Changes to an antibody Fv against a flagellar operon protein

The target was the flagellar operon protein from Bacteriovoracales: MERVTHQLTISKHAKKRLLERQIHFSENDYSRLNEAAHKLKLKGVKESLVITDDAAFILDIDRYCLITAVNKDELSDNIFTKIDATMIL

The starting Fv had these heavy (HC) and light (LC) chains, each numbered sequentially: VH: QVQLVQSGAEVKKPGASVKVSCKASGYTFTKYIMNWVRQAPRQGLEWMGMIIPTPNKARYAQKFKDRVTMTRDTSTSTVYMELSSLRSEDTAVYYCARLPFGDLDPDMAYWGQGTLVTVSS VL: DIVMTQTPLSLSVTPGQPASISCRSSESLLGSSGNNRLYWYLHKPGQPPQLLIYLASNLASGVPDRFSGSGSGTDFTLKISRVEAEDVGVYYCMQDRSGKVTFGGGTKVEIK

Computed backbone of the complex, before any changes:
């Protein structure tokens, strides 16, 4: 399908974390993250934290890849030191 | 235009609590982190903590974590900072601020007008 | 917590002359993206702090180009090429690399 210019991929690591941490990840969540990745790419962001009401996601914007996910209660300093930007959905 | 409007000056006695408000306008409130920074007389700027409006999570500087609570009300686009067990050294101007950290537009910062809190016996 | 140390504590400058302020951090401020997470603010009496420099070397919106920032890792410098009367105030460096913010102790700039 050629209607979307970029599609967020979900890494093996991220899939594992979503399951382990019991993070609900719906088609709507995927769509929202995909739109966020597009906006962040236009801003020249290379790595971003994207925060939702339920979880936080680390995206590699250059590769359009969901790298990992954490529960909203686990927003540690280590997470924040790895990013160029934070987007709250 | 982004505006951060804070509540008025307060005079408190030692041992009391103070709750300062900061009403945001001109942007989507829930999409940006809000910080609290204070400045005591003859001292520098001191970060107290921040609140992430969605999912309503606060992170505090170690110095204040036992005495400060930061909250928000999305219906009024307002953040609050409450500091308990006040001491004379808590006399300061308290600011809310959108700082560059984690902002999509890191070349901009926005500050409230400041709220003077005086702690005296 | 990352400790931020500014020098000098104060400067008294003849108008039109340059000024230089140093900021040193206890840990590297270099982020994984290659940006140094260091910011400079000016706090003038009766006003909220004003952002001057973001990410160590970039001029913030609306700030005159007589201000510049340089440095990397743990050592950073703010320069004012020609100090003007409106530049009087206290200058602060700030870091946000750890996800928690710390400010330097401030450098007061006065006109003599």
């Amino acid at each position: 399908m050629e209607r979307v210019t970029h599609q967020l991929t979900i890494s093996k690591h991220a899939k594992k974390r979503l399951l382990e941490r019991q993070i609900h990840f719906s088609e709507n969540d995927y769509s929202r993250l995909n739109e966020a990745a597009h906006k962040l790419k236009l801003k020249g962001v290379k790595e971003s934290l994207v925060i939702t009401d339920d979880a936080a996601f680390i995206l590699d914007i250059d590769r359009y890849c969901l790298i990992t996910a954490v529960n909203k209660d686990e927003l540690s300093d280590n997470i924040f030191t790895k990013i160029d930007a934070t987007m709250i959905l | 235009q982004v505006q951060l409007v804070q509540s008025g000056a307060e005079v408190k006695k030692p041992g009391a609590s103070v709750k300062v408000s900061c009403k945001a306008s001109g942007y989507t409130f829930t999409k940006y982190i809000m910080n609290w920074v204070r400045q005591a007389p003859r001292q520098g700027l001191e970060w107290m903590g921040m609140i992430i409006p969605t999912p309503n999570k606060a992170r505090y500087a170690q110095k204040f974590k036992d005495r400060v609570t930061m909250t928000r009300d999305t219906s009024t686009s307002t953040v609050y900072m409450e500091l308990s067990s006040l001491r004379s050294e808590d006399t300061a101007v308290y600011y809310c601020a959108r700082l560059p950290f984690g902002d999509l537009d890191p070349d901009m910062a926005y500050w409230g007008q400041g709220t003077l809190v005086t702690v005296s016996s | 917590d990352i400790v931020m140390t500014q020098t000098p504590l104060s400067l008294s400058v003849t108008p039109g002359q340059p000024a230089s302020i140093s900021c040193r951090s206890s840990e590297s401020l270099l982020g994984s993206s290659g940006n140094n997470r260091l910011y400079w603010y000016l706090h003038k009496p009766g006003q909220p702090p004003q952002l001057l420099i973001y990410l160590a070397s970039n001029l913030a919106s609306g700030v005159p180009d007589r201000f510049s920032g340089s440095g990397s890792g743990t050592d950073f410098t703010l320069k004012i090429s020609r100090v003007e009367a409106e530049d009087v105030g206290v200058y602060y460096c700030m870091q946000d690399r750890s996800g928690k913010v710390t400010f330097g102790g401030g450098t007061k700039v006065e006109i003599k």

All structures and outcomes described here were computed predictions, unverified by measurement.

The first variant, LC Arg37Tyr, replaced an arginine that hydrogen-bonded to the backbone of target Ile83. With this change, recognition of the target was predicted to deteriorate sharply. The variant could not be placed reliably, perhaps because a rigid ring could not reproduce arginine's flexible reach.

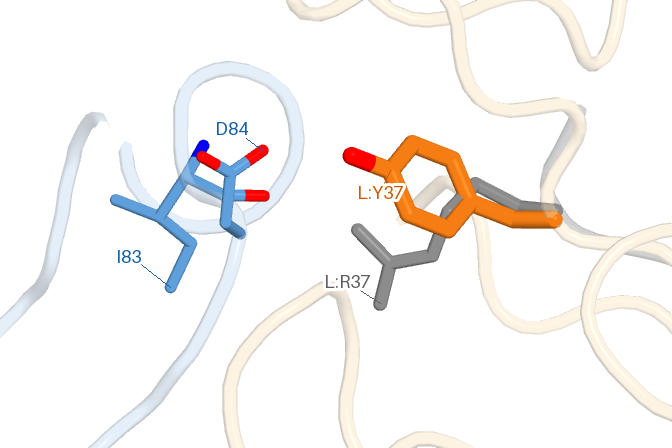
LC Arg37Tyr overlaid on the earlier pose near target Ile83 and Asp84, with the old side chain gray, the new one orange and target residues blue. Only one of the repeated predictions is pictured each time, with dashes for its possible hydrogen bonds; some don't hold up in repeat predictions, and the text doesn't count them.

LC Gly99Asp altered a glycine that grazed target Phe80. Next to the starting design, the variant was predicted to bind far worse. No dependable complex emerged; a charged side chain may have fitted poorly beside the aromatic ring.

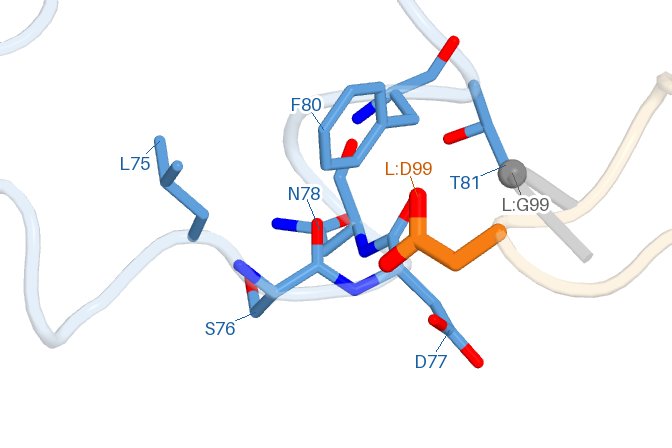
LC Gly99Asp overlaid on the earlier pose near target Asp77 and Phe80.

HC Thr54Ser + LC Gly99Asp altered both a threonine resting against target Asp53 and the glycine beside target Phe80. The prediction was that binding fell steeply. The pose was uncertain, and since the LC change had been damaging alone, the serine could not be judged.

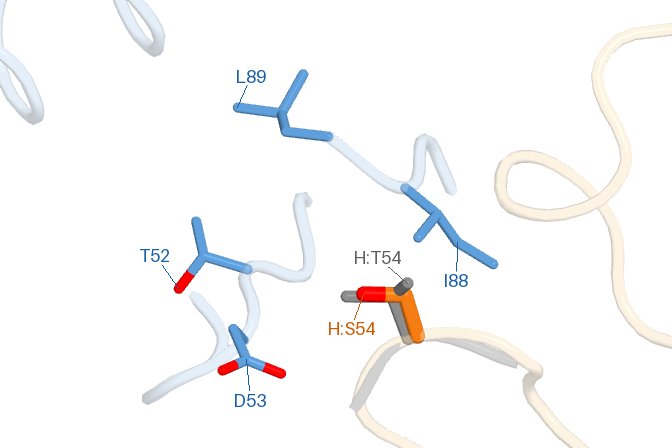
HC Thr54Ser overlaid on the earlier pose near target Thr52 and Asp53.

HC Thr54Trp enlarged the same threonine beside target Asp53. Computed affinity following this change turned out much lower. No binding mode was well defined, possibly because the site lacked room for an indole ring.

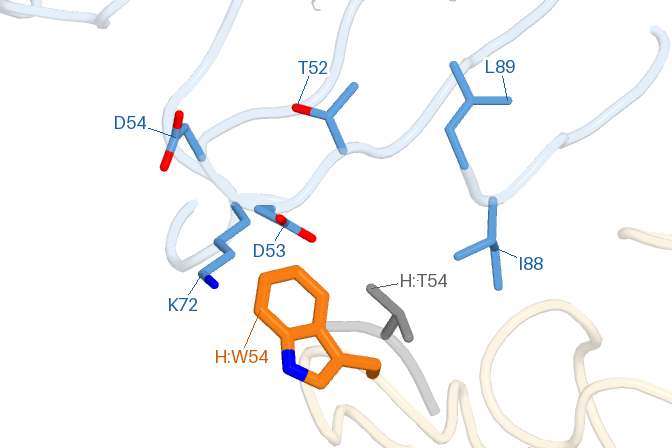
HC Thr54Trp with target Asp53, Lys72 and Ile88.

LC Asn35Ala removed an amide that lightly touched target Asp84. Under this change, predicted affinity went down sharply. The variant had no reliable pose, and so faint an original contact did not explain the loss.

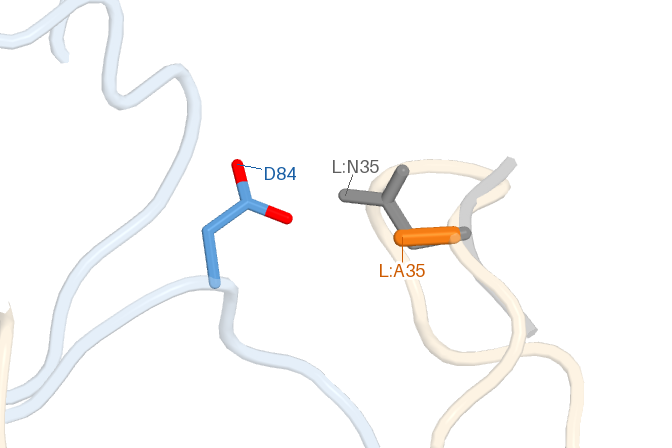
LC Asn35Ala overlaid on the earlier pose near target Asp84.

HC Pro55Trp + LC Gly31Asn replaced a proline lying against target Ile51, Asp53 and Lys72, and a glycine with no lasting target contact. After these changes, the binder showed a large predicted gain in affinity, and both were carried forward. The tryptophan packed against target Ile51, Ala55, Ala56, Lys72 and Leu75 and hydrogen-bonded to the backbone of Thr52, while the asparagine met target Asp84. Fuller coverage of a largely nonpolar patch probably helped, although this variant did not separate the two changes.

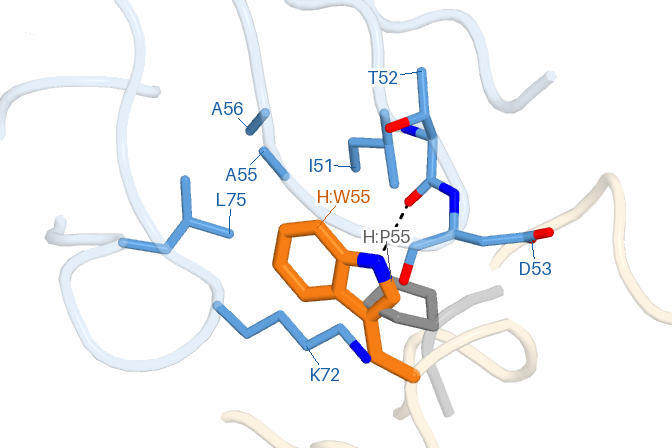
HC Pro55Trp with target Ile51, Thr52, Ala55, Lys72 and Leu75.

LC Arg97Ser shortened a residue that hydrogen-bonded to the backbone of target Thr81. With serine there, recognition was expected to deteriorate. The new residue made no persistent target contact, probably being too short to reach that backbone.

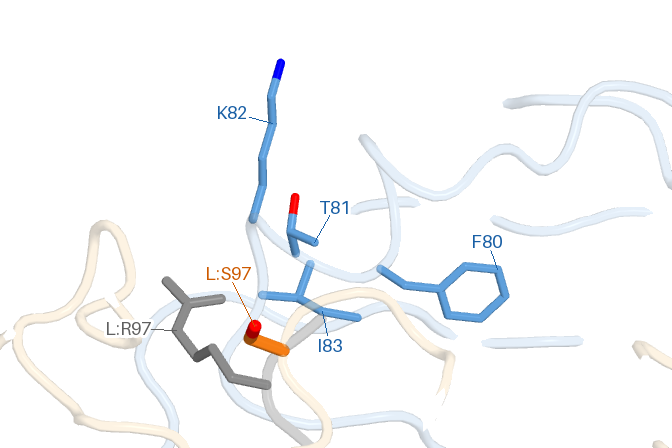
LC Arg97Ser with target Thr81 and Ile83.

LC Val101Ile enlarged a valine that had no regular contact with the target. Next to the best design so far, the variant was predicted to bind about equally well, and valine was retained. Isoleucine also stayed clear of the target, which likely explained the tolerance.

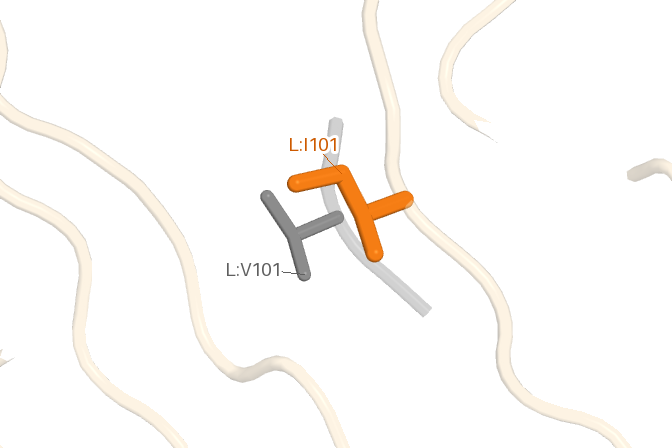
LC Val101Ile, with no target residue near enough to be drawn.

HC Trp55Val removed the ring that spanned the target patch around Ile51 and Leu75. The prediction put binding far down. Valine touched only target Lys72, and HC Leu104 and Asp105 lost their contacts too. This single change suggested that the tryptophan's broad surface helped seat the heavy chain.

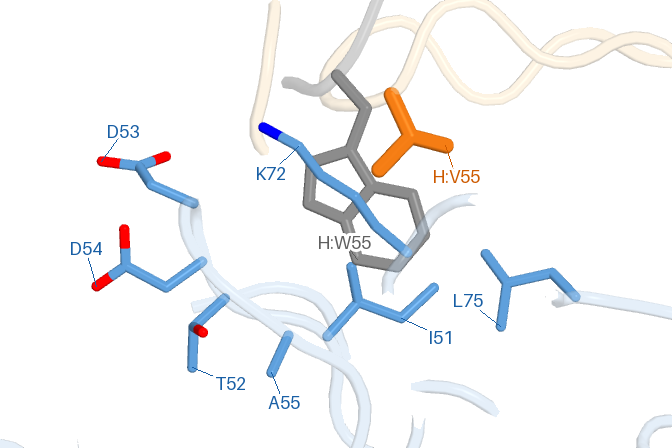
HC Trp55Val with target Ile51, Lys72 and Leu75.

HC Thr54Asp replaced the threonine packed against target Asp53. Modelled affinity following the change turned out much lower. The new carboxylate lay close to that of target Asp53, so repulsion was the likely cause.

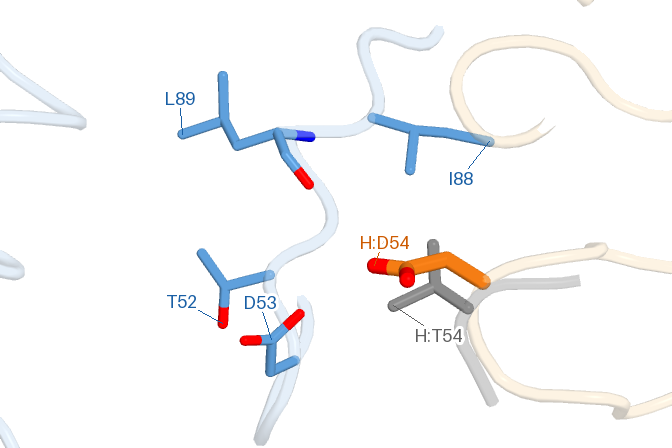
HC Thr54Asp with target Thr52 and Asp53.

HC Trp55Gln + LC Lys100Tyr exchanged the tryptophan on the target's Ile51 patch and a lysine salt-bridged to target Asp77. Under this pair, predicted affinity dropped steeply. No trustworthy pose was found; lost packing, lost charge pairing or both could have been responsible.

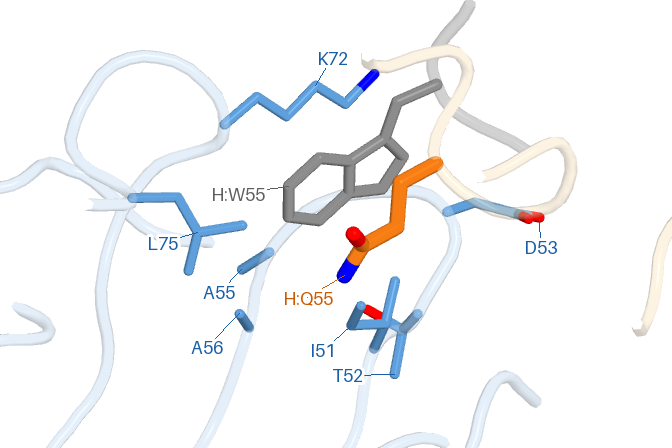
HC Trp55Gln overlaid on the earlier pose near target Ile51, Lys72 and Leu75.

LC Ser32Ala altered a serine that hydrogen-bonded to target Asp84 through both backbone and side chain. Afterward, the binder showed roughly the same predicted affinity as the best design so far, and serine stayed. Alanine only brushed target Asp84, suggesting that these bonds added little, perhaps because neighboring residues also engaged that aspartate.

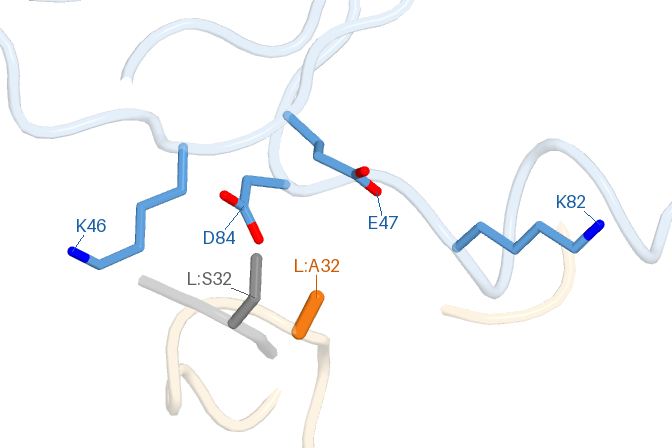
LC Ser32Ala with target Lys46 and Asp84.

HC Trp55Gln + LC Arg37Tyr replaced the tryptophan over target Ile51 and Leu75, and an arginine that now bonded to the backbone of target Asp84. With both changes, recognition was predicted to deteriorate greatly. The complex could not be modelled with confidence. Each position had been sensitive alone, so either change might have contributed.

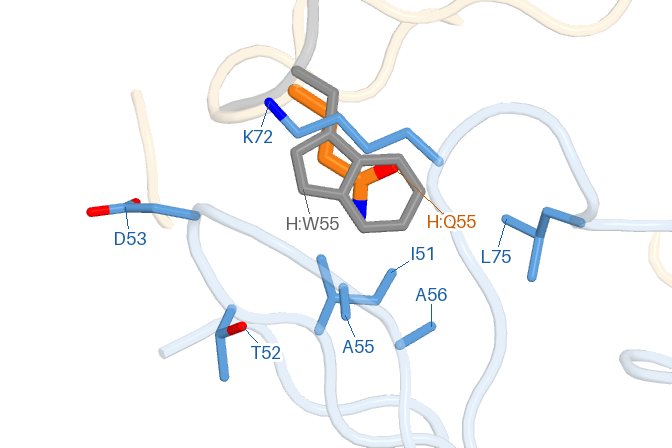
HC Trp55Gln overlaid on the earlier pose near target Ile51, Thr52 and Leu75.

HC Lys57Asp reversed the charge of a lysine salt-bridged to target Asp73. Next to the best design so far, the variant was expected to bind worse. Aspartate found no stable partner, presumably because attraction to this acidic spot had been lost.

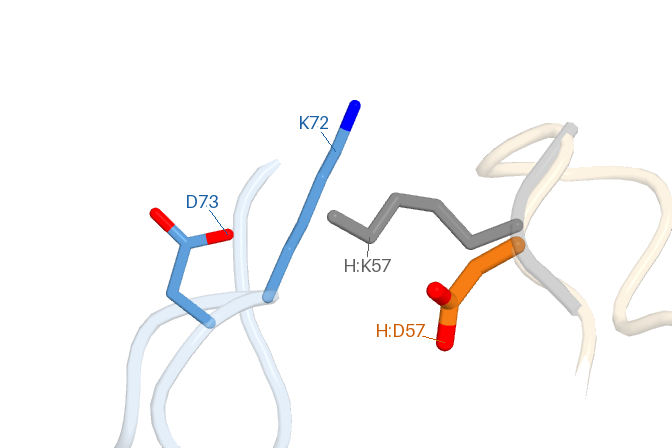
HC Lys57Asp with target Lys72 and Asp73.

HC Arg59Trp replaced an arginine that lay against target Asp77 and Phe80 and formed a salt bridge with the former. The prediction was that binding rose, and the change was kept. Tryptophan packed against target Leu75 and Phe80. Burying these nonpolar side chains apparently outweighed the loss of both the arginine's salt bridge and that of HC Lys57.

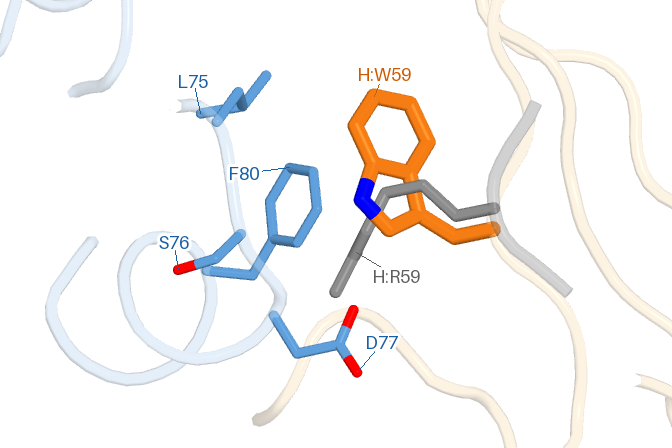
HC Arg59Trp with target Leu75, Asp77 and Phe80.

HC Ile33Phe altered a residue that only just reached target Ile88. Predicted affinity following the change turned out higher, and it too was carried forward. The ring rested against target Thr86 and Ile88, and HC Phe101 also gained contact with Thr86. The larger side chain probably filled a gap over this target strand.

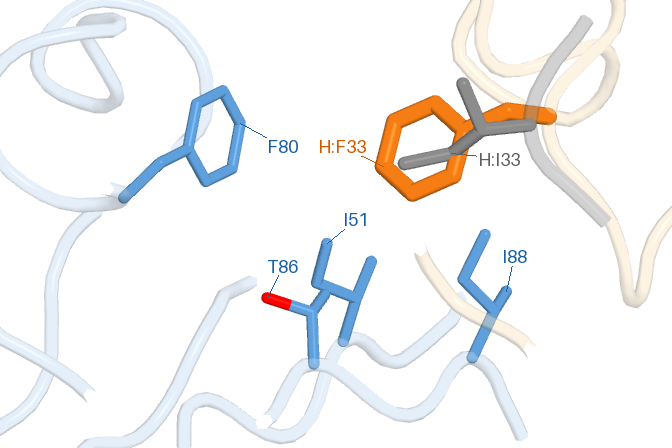
HC Ile33Phe with target Thr86 and Ile88.

LC Asn31Arg + LC Lys100Arg replaced an asparagine that touched target Asp84 and bonded to its backbone, and the lysine paired with target Asp77. Under these changes, computed affinity held about steady, and neither was kept. LC Arg100 preserved the salt bridge, while LC Arg31 bonded to the backbone of target Phe80, Thr81 and Ile83. LC Ser33 and Arg97 lost hydrogen bonds, so gains and losses may have cancelled.

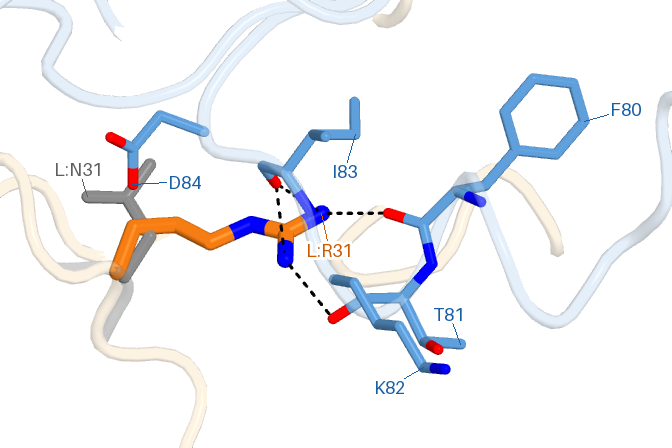
LC Asn31Arg with target Phe80, Thr81, Ile83 and Asp84.

HC Leu104Asn replaced a leucine nestled against target Leu40 and Met87. After this change, the binder showed a large predicted loss in affinity relative to the best design so far. The asparagine made only a backbone hydrogen bond to target Lys43; its polar amide was probably a poor match for the hydrophobic pair.

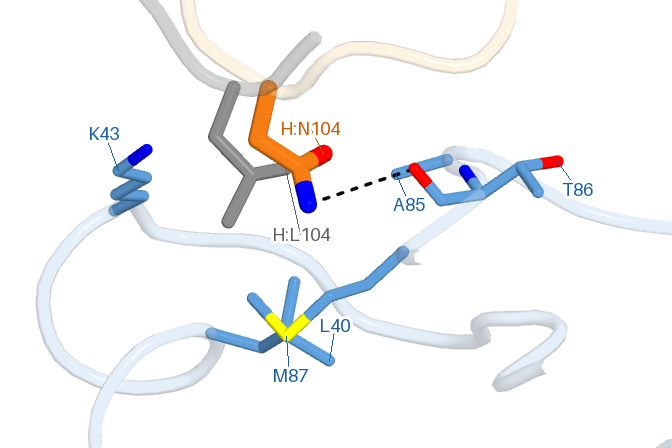
HC Leu104Asn with target Leu40, Lys43 and Met87.

The best design overall, predicted to bind far better than the start, carried HC Ile33Phe + HC Pro55Trp + HC Arg59Trp + LC Gly31Asn: VH: QVQLVQSGAEVKKPGASVKVSCKASGYTFTKYFMNWVRQAPRQGLEWMGMIIPTWNKAWYAQKFKDRVTMTRDTSTSTVYMELSSLRSEDTAVYYCARLPFGDLDPDMAYWGQGTLVTVSS VL: DIVMTQTPLSLSVTPGQPASISCRSSESLLNSSGNNRLYWYLHKPGQPPQLLIYLASNLASGVPDRFSGSGSGTDFTLKISRVEAEDVGVYYCMQDRSGKVTFGGGTKVEIK

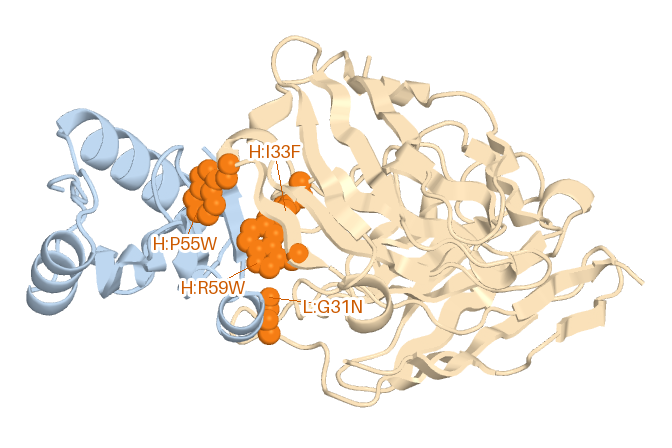
The final complex, with the target pale blue, the binder pale orange and side chains that differ from the start as orange spheres.

For this target, the predictions favored large nonpolar side chains on the heavy chain: tryptophan at HC 55 over target Ile51 and Leu75, tryptophan at HC 59 against target Leu75 and Phe80, phenylalanine at HC 33 on target Thr86 and Ile88, and leucine at HC 104 against target Leu40 and Met87. On the light chain they favored polar contacts, with arginine at LC 97 reaching the target backbone, LC 31 to 33 gathered around target Asp84, and a positive residue at LC 100 facing target Asp77, although that position was never changed alone. Alanine at LC 32 and isoleucine at LC 101 were tolerated.

The predictions also favored retaining LC Asn35, Arg37 and Gly99, although none made a steady contact in the final complex. They argued against aspartate at HC 54 or HC 57, near the target's own aspartates, against a bulky ring at HC 54, and against a small side chain at HC 55 or a polar one at HC 104.